A helical protein surface that mixes charged, polar and oily side chains poses a chemical problem: a binder must cover the oily parts without stranding polar groups away from water. The target here was a hemerythrin family protein from Desulfuromonadia, and the binder was a nanobody, numbered sequentially along its chain. All structures were computer models, and every outcome was predicted from them rather than measured.

Target sequence: MALISWSDSLSVKVKQFDDQHKKLVDMVNQLFDAMKAGKGNQVMGDILKSLIQYTQTHFAAEERIMKQYGYPDFEAHKKEHNALVMQVLDLQKQFQEGKAVLTQNVMTFLRDWLSKHIQGDDKKYGVYLNGKGVS

Starting nanobody: EVQLVESGGGVVQPGGSLRLSCAASGSIPNIKAMAWYRQAPGKQRELVALIYQFAGTKSADSVKGRFTISRVNAKDTVYLQMNSLRPEDTALYYCYMRSFYGNGEVDYWGQGTLVTVSS

A model of the two together, with the target as the first chain:
């Protein structure tokens, strides 16, 4: 059973970003599967690193299109992106230092971290971009 | 404007127990850490216990084994279970939270809740 199942409730009605969000969902699910399978810290660390790297790439793509189309809440959205990245970088640091373990509670955090941002903040830019003819 | 609101303070006998709770009046996204501090009359404010989002907890040596900090996942709520209370635990107890904001961090403080351990 996947930790996050894609559904239309996660769509932002912009195909590029729905595709990127699906990839993020897949990466969180991969980390969850590795945790359930008892994979070692190297494997778990590699998956987490890939998730964080793609998150940064994805956020940069969102920020570029928001700026290109003059999204009014761009600065607030960018601040939220920065805070979200700092939070998962803190997780990575604590994991690498042996102070954090990737448990069910951490996976629940990652699920909520991703889905709340998409459903709350990202849907707003999706509505705006649709009004500019981007879908 | 988000405020931290403590509850659960009061007067208790030595050896007794209290449970403090603290909730934010609104949402605090991207929590890094939550904590309880205390300030006894004439003393400096000191850390009692801290819980990180991912790295577990820390407690002051004076309360280890007696006080337990905890939080509810996905909520901006932190608790302090205080057992085997002593007169020296009498203090104003403050809730504290730290969050990521932009490229930095923001601190939130509560107003404090009084704990009195009467000998």
């Amino acid at each position: 059973m996947a930790l996050i199942s894609w559904s239309d409730s996660l769509s932002v009605k912009v195909k590029q970003f729905d595709d990127q969000h699906k990839k993020l969902v897949d990466m969180v699910n991969q980390l969850f599967d590795a945790m359930k399978a008892g994979k070692g810290n190297q494997v778990m660390g590699d998956i987490l690193k890939s998730l964080i790297q793609y998150t940064q790439t994805h956020f940069a793509a969102e920020e570029r299109i928001m700026k290109q189309y003059g999204y009014p809440d761009f600065e607030a959205h960018k601040k939220e992106h920065n805070a979200l990245v700092m939070q998962v970088l803190d997780l990575q640091k604590q994991f690498q230092e042996g102070k954090a373990v990737l448990t069910q509670n951490v996976m629940t955090f990652l699920r909520d971290w991703l889905s709340k941002h998409i459903q709350g903040d990202d849907k707003k830019y999706g509505v705006y971009l649709n009004g500019k003819g981007v879908s | 404007e988000v405020q931290l609101v403590e509850s659960g303070g009061g007067v208790v006998q030595p050896g007794g127990s209290l449970r403090l709770s603290c909730a934010a009046s609104g949402s605090i996204p991207n929590i890094k850490a939550m904590a309880w501090y205390r300030q006894a009359p004439g003393k400096q404010r000191e850390l009692v216990a801290l819980i990180y989002q991912f790295a577990g907890t820390k407690s002051a040596d004076s309360v280890k084994g007696r006080f337990t900090i905890s939080r509810v996942n996905a909520k901006d709520t932190v608790y302090l279970q205080m057992n085997s209370l002593r007169p020296e635990d009498t203090a104003l107890y403050y809730c504290y939270m730290r969050s990521f904001y932009g490229n930095g961090e923001v601190d939130y403080w509560g107003q404090g809740t009084l704990v009195t351990v009467s000998s």

Each trial made replacements in the nanobody's parent sequence, the best design up to that point, and was compared with it.

Trial 1 combined I31Q in the CDR1 loop with Q53V in CDR2. The I31 backbone had hydrogen-bonded to target Q87, and Q53 had rested against target F109. The model found binding about equally likely, and the parent sequence stayed. Both contacts survived, though binder A55 lost touch with target Q94. A backbone bond needs no particular side chain, which may explain the tolerance at position 31.

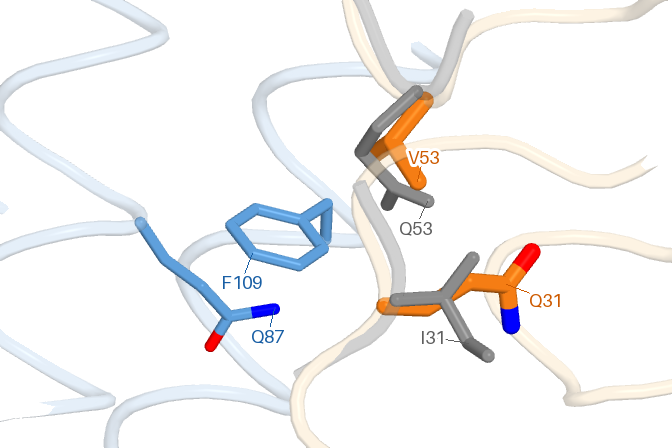
Q53V and I31Q are shown with target Q87 and F109, with old side chains gray, new ones orange and target residues blue. Dashes in these pictures mark polar contacts in a single prediction; the text follows the consensus of the predictions, so the two can differ.

Trial 2 paired Q53R, beside target F109, with F100Y in CDR3, where phenylalanine had covered target A83, M86, Q87 and D90. These replacements were expected to hurt greatly and were dropped. The nanobody could not be placed reliably, so no contacts showed whether the new charge or the hydroxyl was responsible.

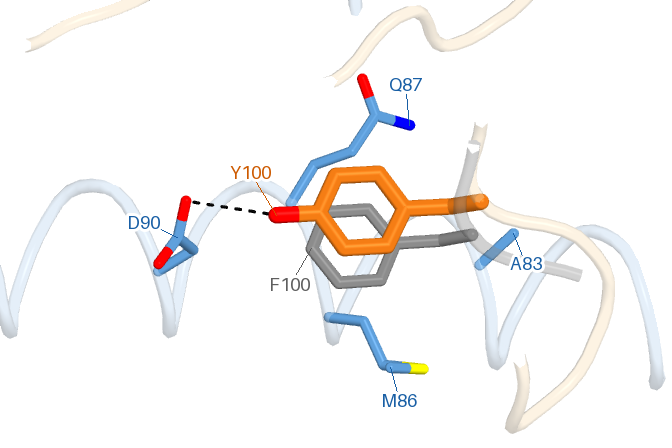
F100Y is shown with target A83, M86, Q87 and D90.

Trial 3 made F54L in CDR2 and N103D in CDR3. F54 had lain against target Q87, L91 and F109, and N103 against target N82. By the model, this variant was far less likely to bind, and it was discarded. No dependable pose emerged; losing the aromatic ring or adding an acid could each have contributed.

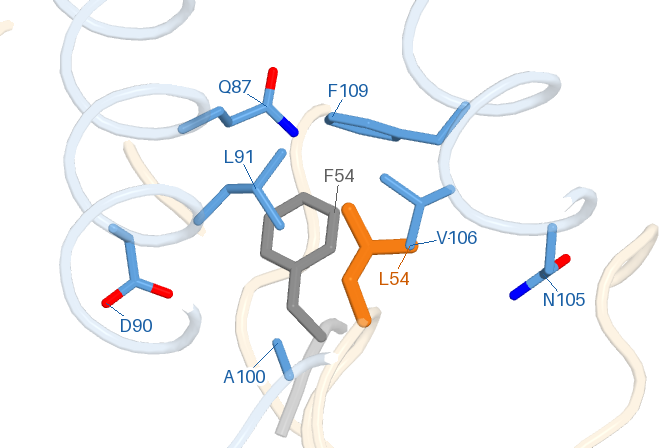
F54L is shown with target residues including Q87, L91 and F109.

Trial 4 shortened two CDR2 residues through Q53N and A55G. Q53 had touched target F109, and A55 target Q94 and K99. The pair was expected to hurt and was not kept. Its binding position was uncertain, although lost reach or glycine's flexibility was a plausible cause.

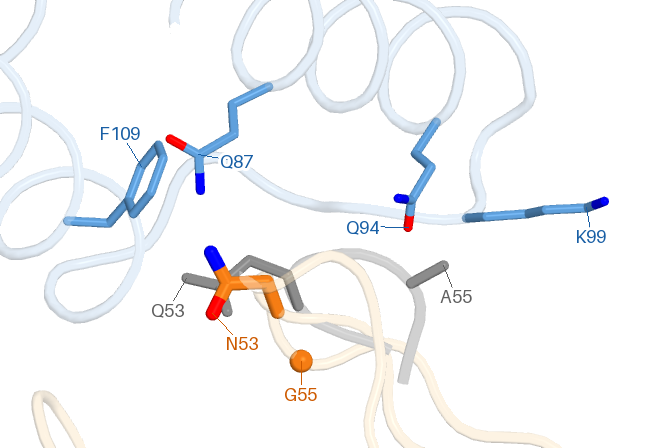
Q53N and A55G are shown with target Q87, Q94, K99 and F109.

Trial 5 made one CDR1 replacement, N30H. The asparagine had hydrogen-bonded to target E80 and touched target A83 and Q87. The variant was far more likely to bind, by the model, and became the parent sequence. H30 bonded to both E80 and Q87 and lay against them, A83 and target L84, while binder I31 lost its backbone bond. Histidine probably suited this mixed patch because its ring offers both polar nitrogens and a flat packing surface.

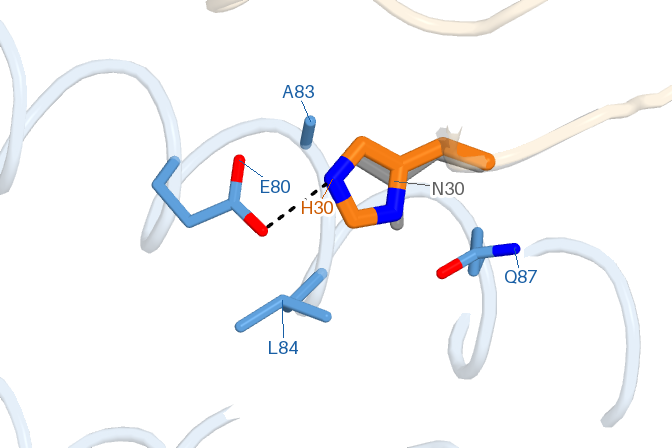
N30H is shown with target E80, A83, L84 and Q87.

Trial 6 exchanged that histidine through H30E and added G104W in CDR3, where glycine had only grazed target M86. Binding became far less likely in the model, so neither was retained. There was no trustworthy pose to inspect, but an acid near target E80 could have been repelled.

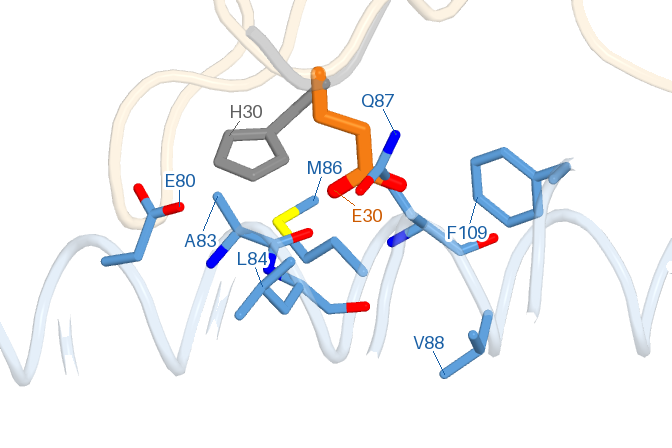
H30E is overlaid on the parent pose, with target residues including E80, A83, L84 and Q87.

Trial 7 introduced A55V, beside target Q94 and K99, and G102D in CDR3, where glycine had shared a backbone-to-backbone hydrogen bond with target A83. Together they were expected to help, and both were carried forward. V55 kept the same neighbors, and binder Q53 packed against target F109. D102 preserved the backbone bond, added a hydrogen bond to target N82 and leaned on target K79. An acid near that lysine seemed favorable, though valine's larger surface may also have contributed.

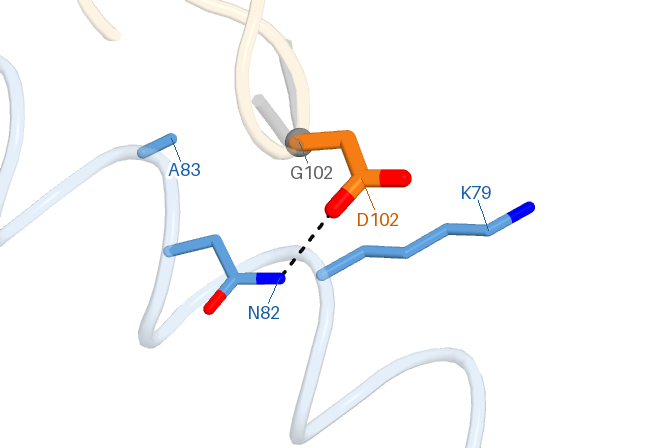
G102D is shown with target K79, N82 and A83.

Trial 8 made Y52R and Q53F in CDR2. Y52 had lacked a consistent partner, whereas Q53 had touched target F109. The model judged this design more likely to bind, making it the parent sequence. R52 formed a salt bridge with target D90, while F53 made no lasting contact. The charge pair was the likelier explanation, but it was not tested alone.

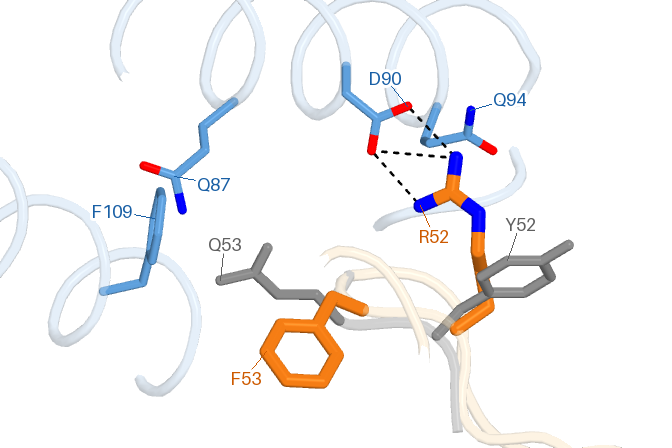
Y52R and Q53F are shown with target Q87, D90, Q94 and F109.

Trial 9 applied R52G to that bridging arginine and F54Y to the ring against target L91 and F109. The combination was expected to hurt badly and was rejected. G52 offered no stable contact. Y54 kept both hydrophobic neighbors and hydrogen-bonded to target D90, while binder V55 traded target Q94 for target A100. The new bond apparently could not offset the lost arginine or the altered packing.

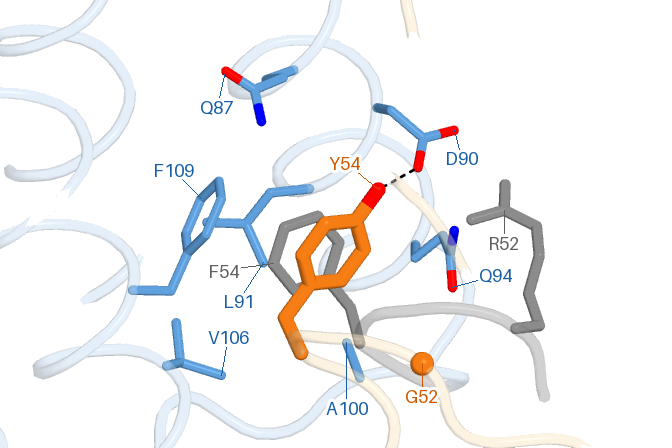
F54Y and R52G are shown with target residues including D90, L91, Q94 and F109.

Trial 10 tried R52H opposite target D90, along with Y101F in CDR3, where tyrosine had brushed target K79 and A83. Predicted binding was essentially unchanged, and the parent sequence stood. H52 hydrogen-bonded to D90 and touched target Q94, F101 remained peripheral, and binder F53 reached target F109. A hydrogen bond plus extra packing could perhaps stand in for the salt bridge.

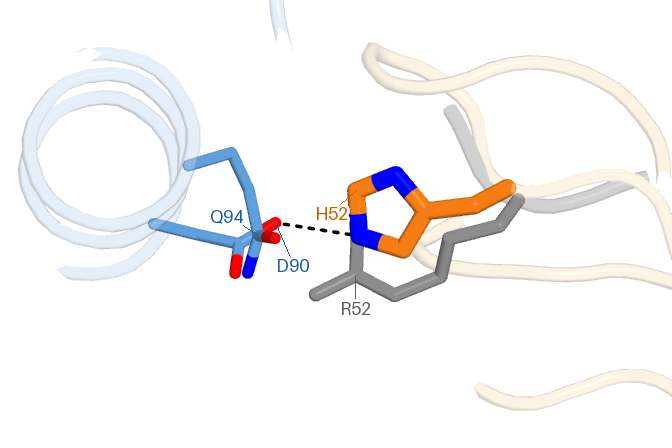
R52H is shown with target D90 and Q94.

Trial 11 combined F100R with D102L. F100 had spanned target A83, M86, Q87 and D90, and D102 had engaged target K79, N82 and A83. The result was far less likely to bind, by the model, and was set aside. Its pose was unresolved, so one could only suspect the cost of putting charge on a partly oily patch and leucine on a polar one.

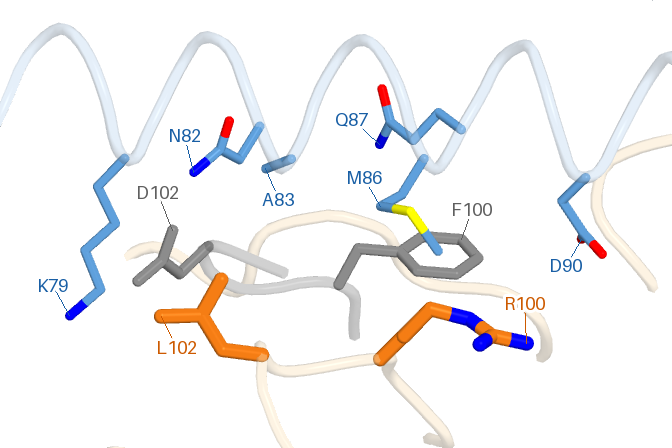
F100R and D102L are shown with target K79, N82, A83, M86, Q87 and D90.

Trial 12 made F54I, at the ring touching target L91 and F109, and G104W, at the fringe of target M86. The replacements were expected to hurt and were abandoned. I54 retained F109 but exchanged L91 for target V106, and W104 hardly met M86. A branched side chain may have bridged the hydrophobic patch less well than a ring, although tryptophan could have shared the blame.

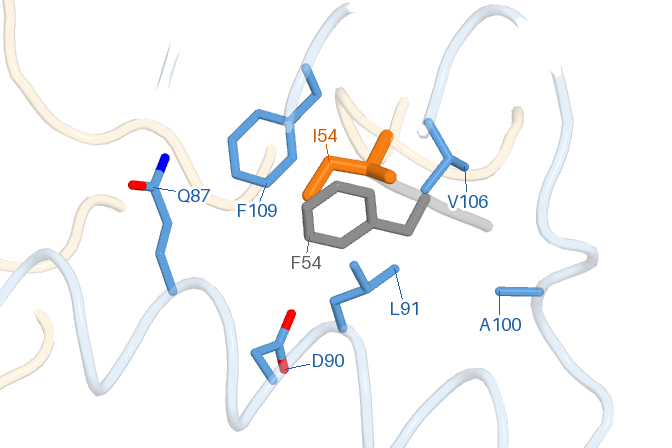
F54I is shown with target residues including L91, V106 and F109.

Trial 13 introduced N103R and G104Y, where asparagine had touched target N82 and glycine had skimmed target M86. They were expected neither to help nor to hurt, and were not adopted. R103 kept the N82 contact but approached the like charge of target K78, while Y104 still only skimmed M86. The added bulk seemingly found nothing useful to grip.

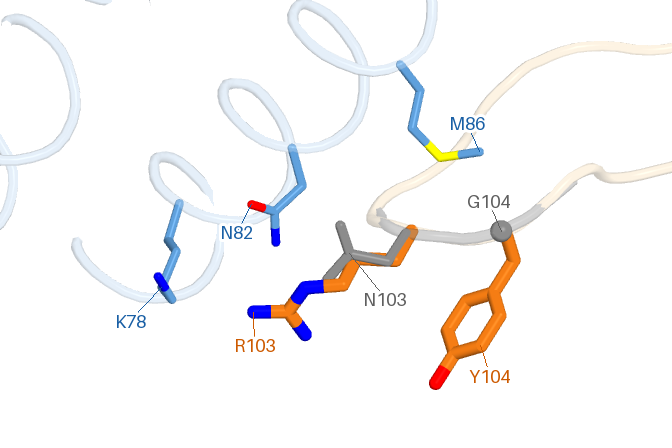
N103R and G104Y are shown with target K78, N82 and M86.

Trial 14 joined H30N to F100Y. H30 had bonded to target E80 and Q87, and F100 had covered target A83, M86, Q87 and D90. Modelled binding was far less likely, and the parent sequence remained. N30 held only Q87, whereas Y100 kept its packing and gained a hydrogen bond to D90. Trial 5 pointed to the lost histidine as a cause, though tyrosine might also have carried a cost.

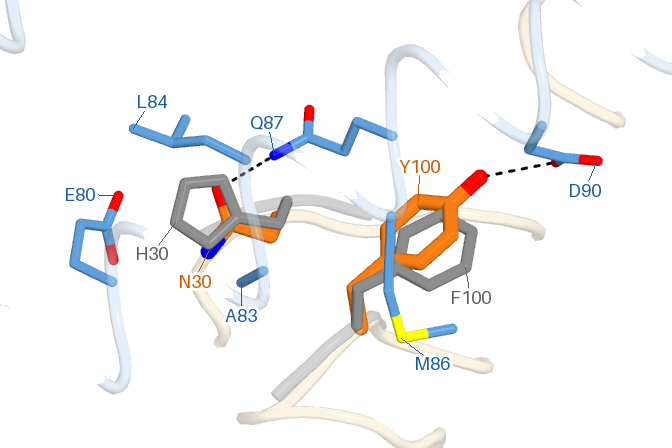
H30N and F100Y are shown with target E80, A83, L84, M86, Q87 and D90.

Trial 15 made M34E in CDR1 and F53M in CDR2, replacing two residues without regular target contacts. This pair was expected to help, and both entered the parent sequence. M53 settled against target F109, perhaps because a flexible chain fitted there more easily than a rigid ring. E34 found no consistent partner, so the contacts could not explain any part it played.

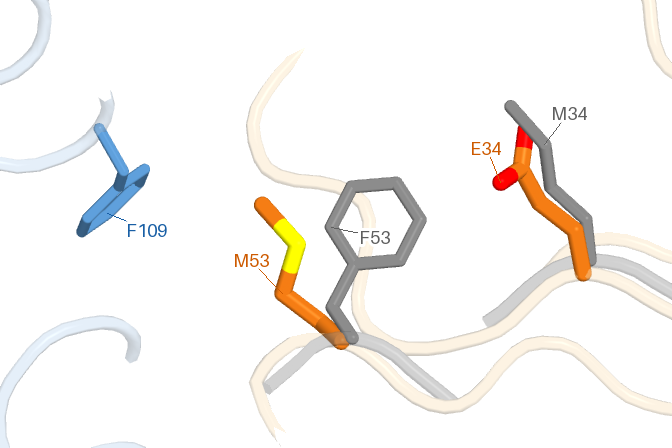
F53M and M34E are shown with target F109.

Trial 16 tested D102Y and N103H. D102 had touched target K79 and bonded to target N82 and A83, while N103 had rested on N82. By the model, the variant was far less likely to bind, and it was dropped. Y102 kept only K79, and H103 scarcely reached N82. The missing hydrogen bonds probably mattered.

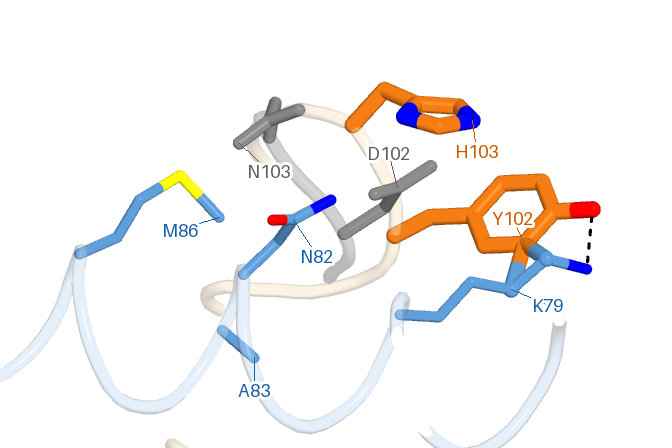
D102Y and N103H are shown with target K79, N82, A83 and M86.

Trial 17 put small polar residues at the same contacts with D102S and N103T. These were expected to hurt severely and were not kept. S102 retained only target K79, and T103 just brushed target N82 and M86. Since large and small replacements lost the same bonds, the specific geometry of the original pair seemed more important than size alone.

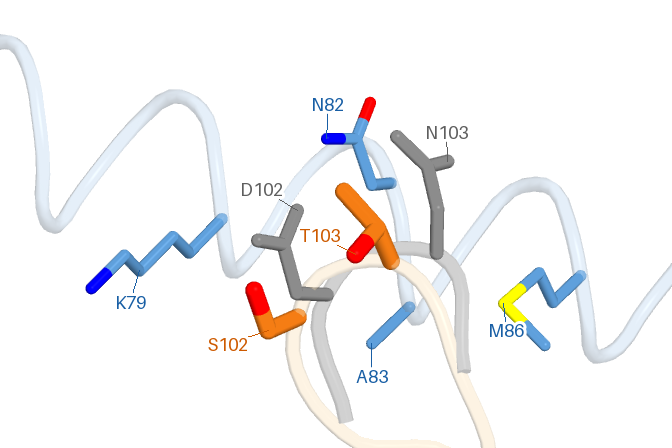
D102S and N103T are shown with target K79, N82, A83 and M86.

The best design came from trial 15 and carried N30H, M34E, Y52R, Q53M, A55V and G102D relative to the start. It was far more likely to bind than the starting nanobody, by the model, and its interface was predicted with confidence.

Final sequence: EVQLVESGGGVVQPGGSLRLSCAASGSIPHIKAEAWYRQAPGKQRELVALIRMFVGTKSADSVKGRFTISRVNAKDTVYLQMNSLRPEDTALYYCYMRSFYDNGEVDYWGQGTLVTVSS

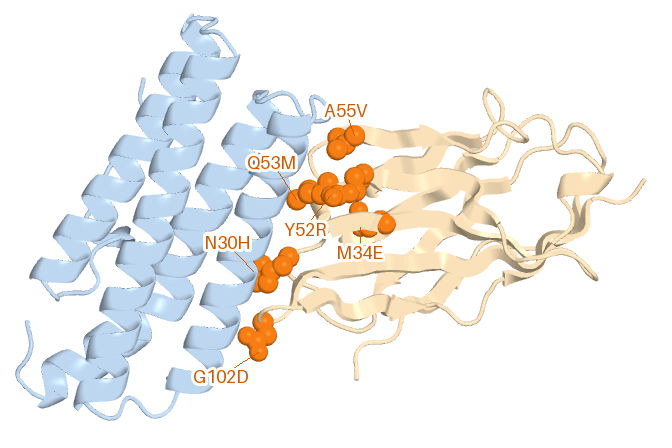
The final complex is shown with the target pale blue, the binder pale orange and side chains that differ from the start as orange spheres.

The predictions favored matching each patch of this target with its own chemistry. The clearest preference, and the only one isolated, was binder H30 against target E80, A83, L84 and Q87. Paired replacements suggested arginine or histidine at binder position 52 for target D90, and binder D102 with N103 along target K79, N82 and A83. For packing, the favored design used binder F54 on target L91 and F109 and binder F100 across target A83, M86, Q87 and D90, supported by binder M53 and V55. Bulk at binder position 104 brought no evident gain. In the combinations tried, the predictions argued against an acid at binder position 30, glycine at 52 or 55, replacing either phenylalanine, and giving up the hydrogen bonds at 102.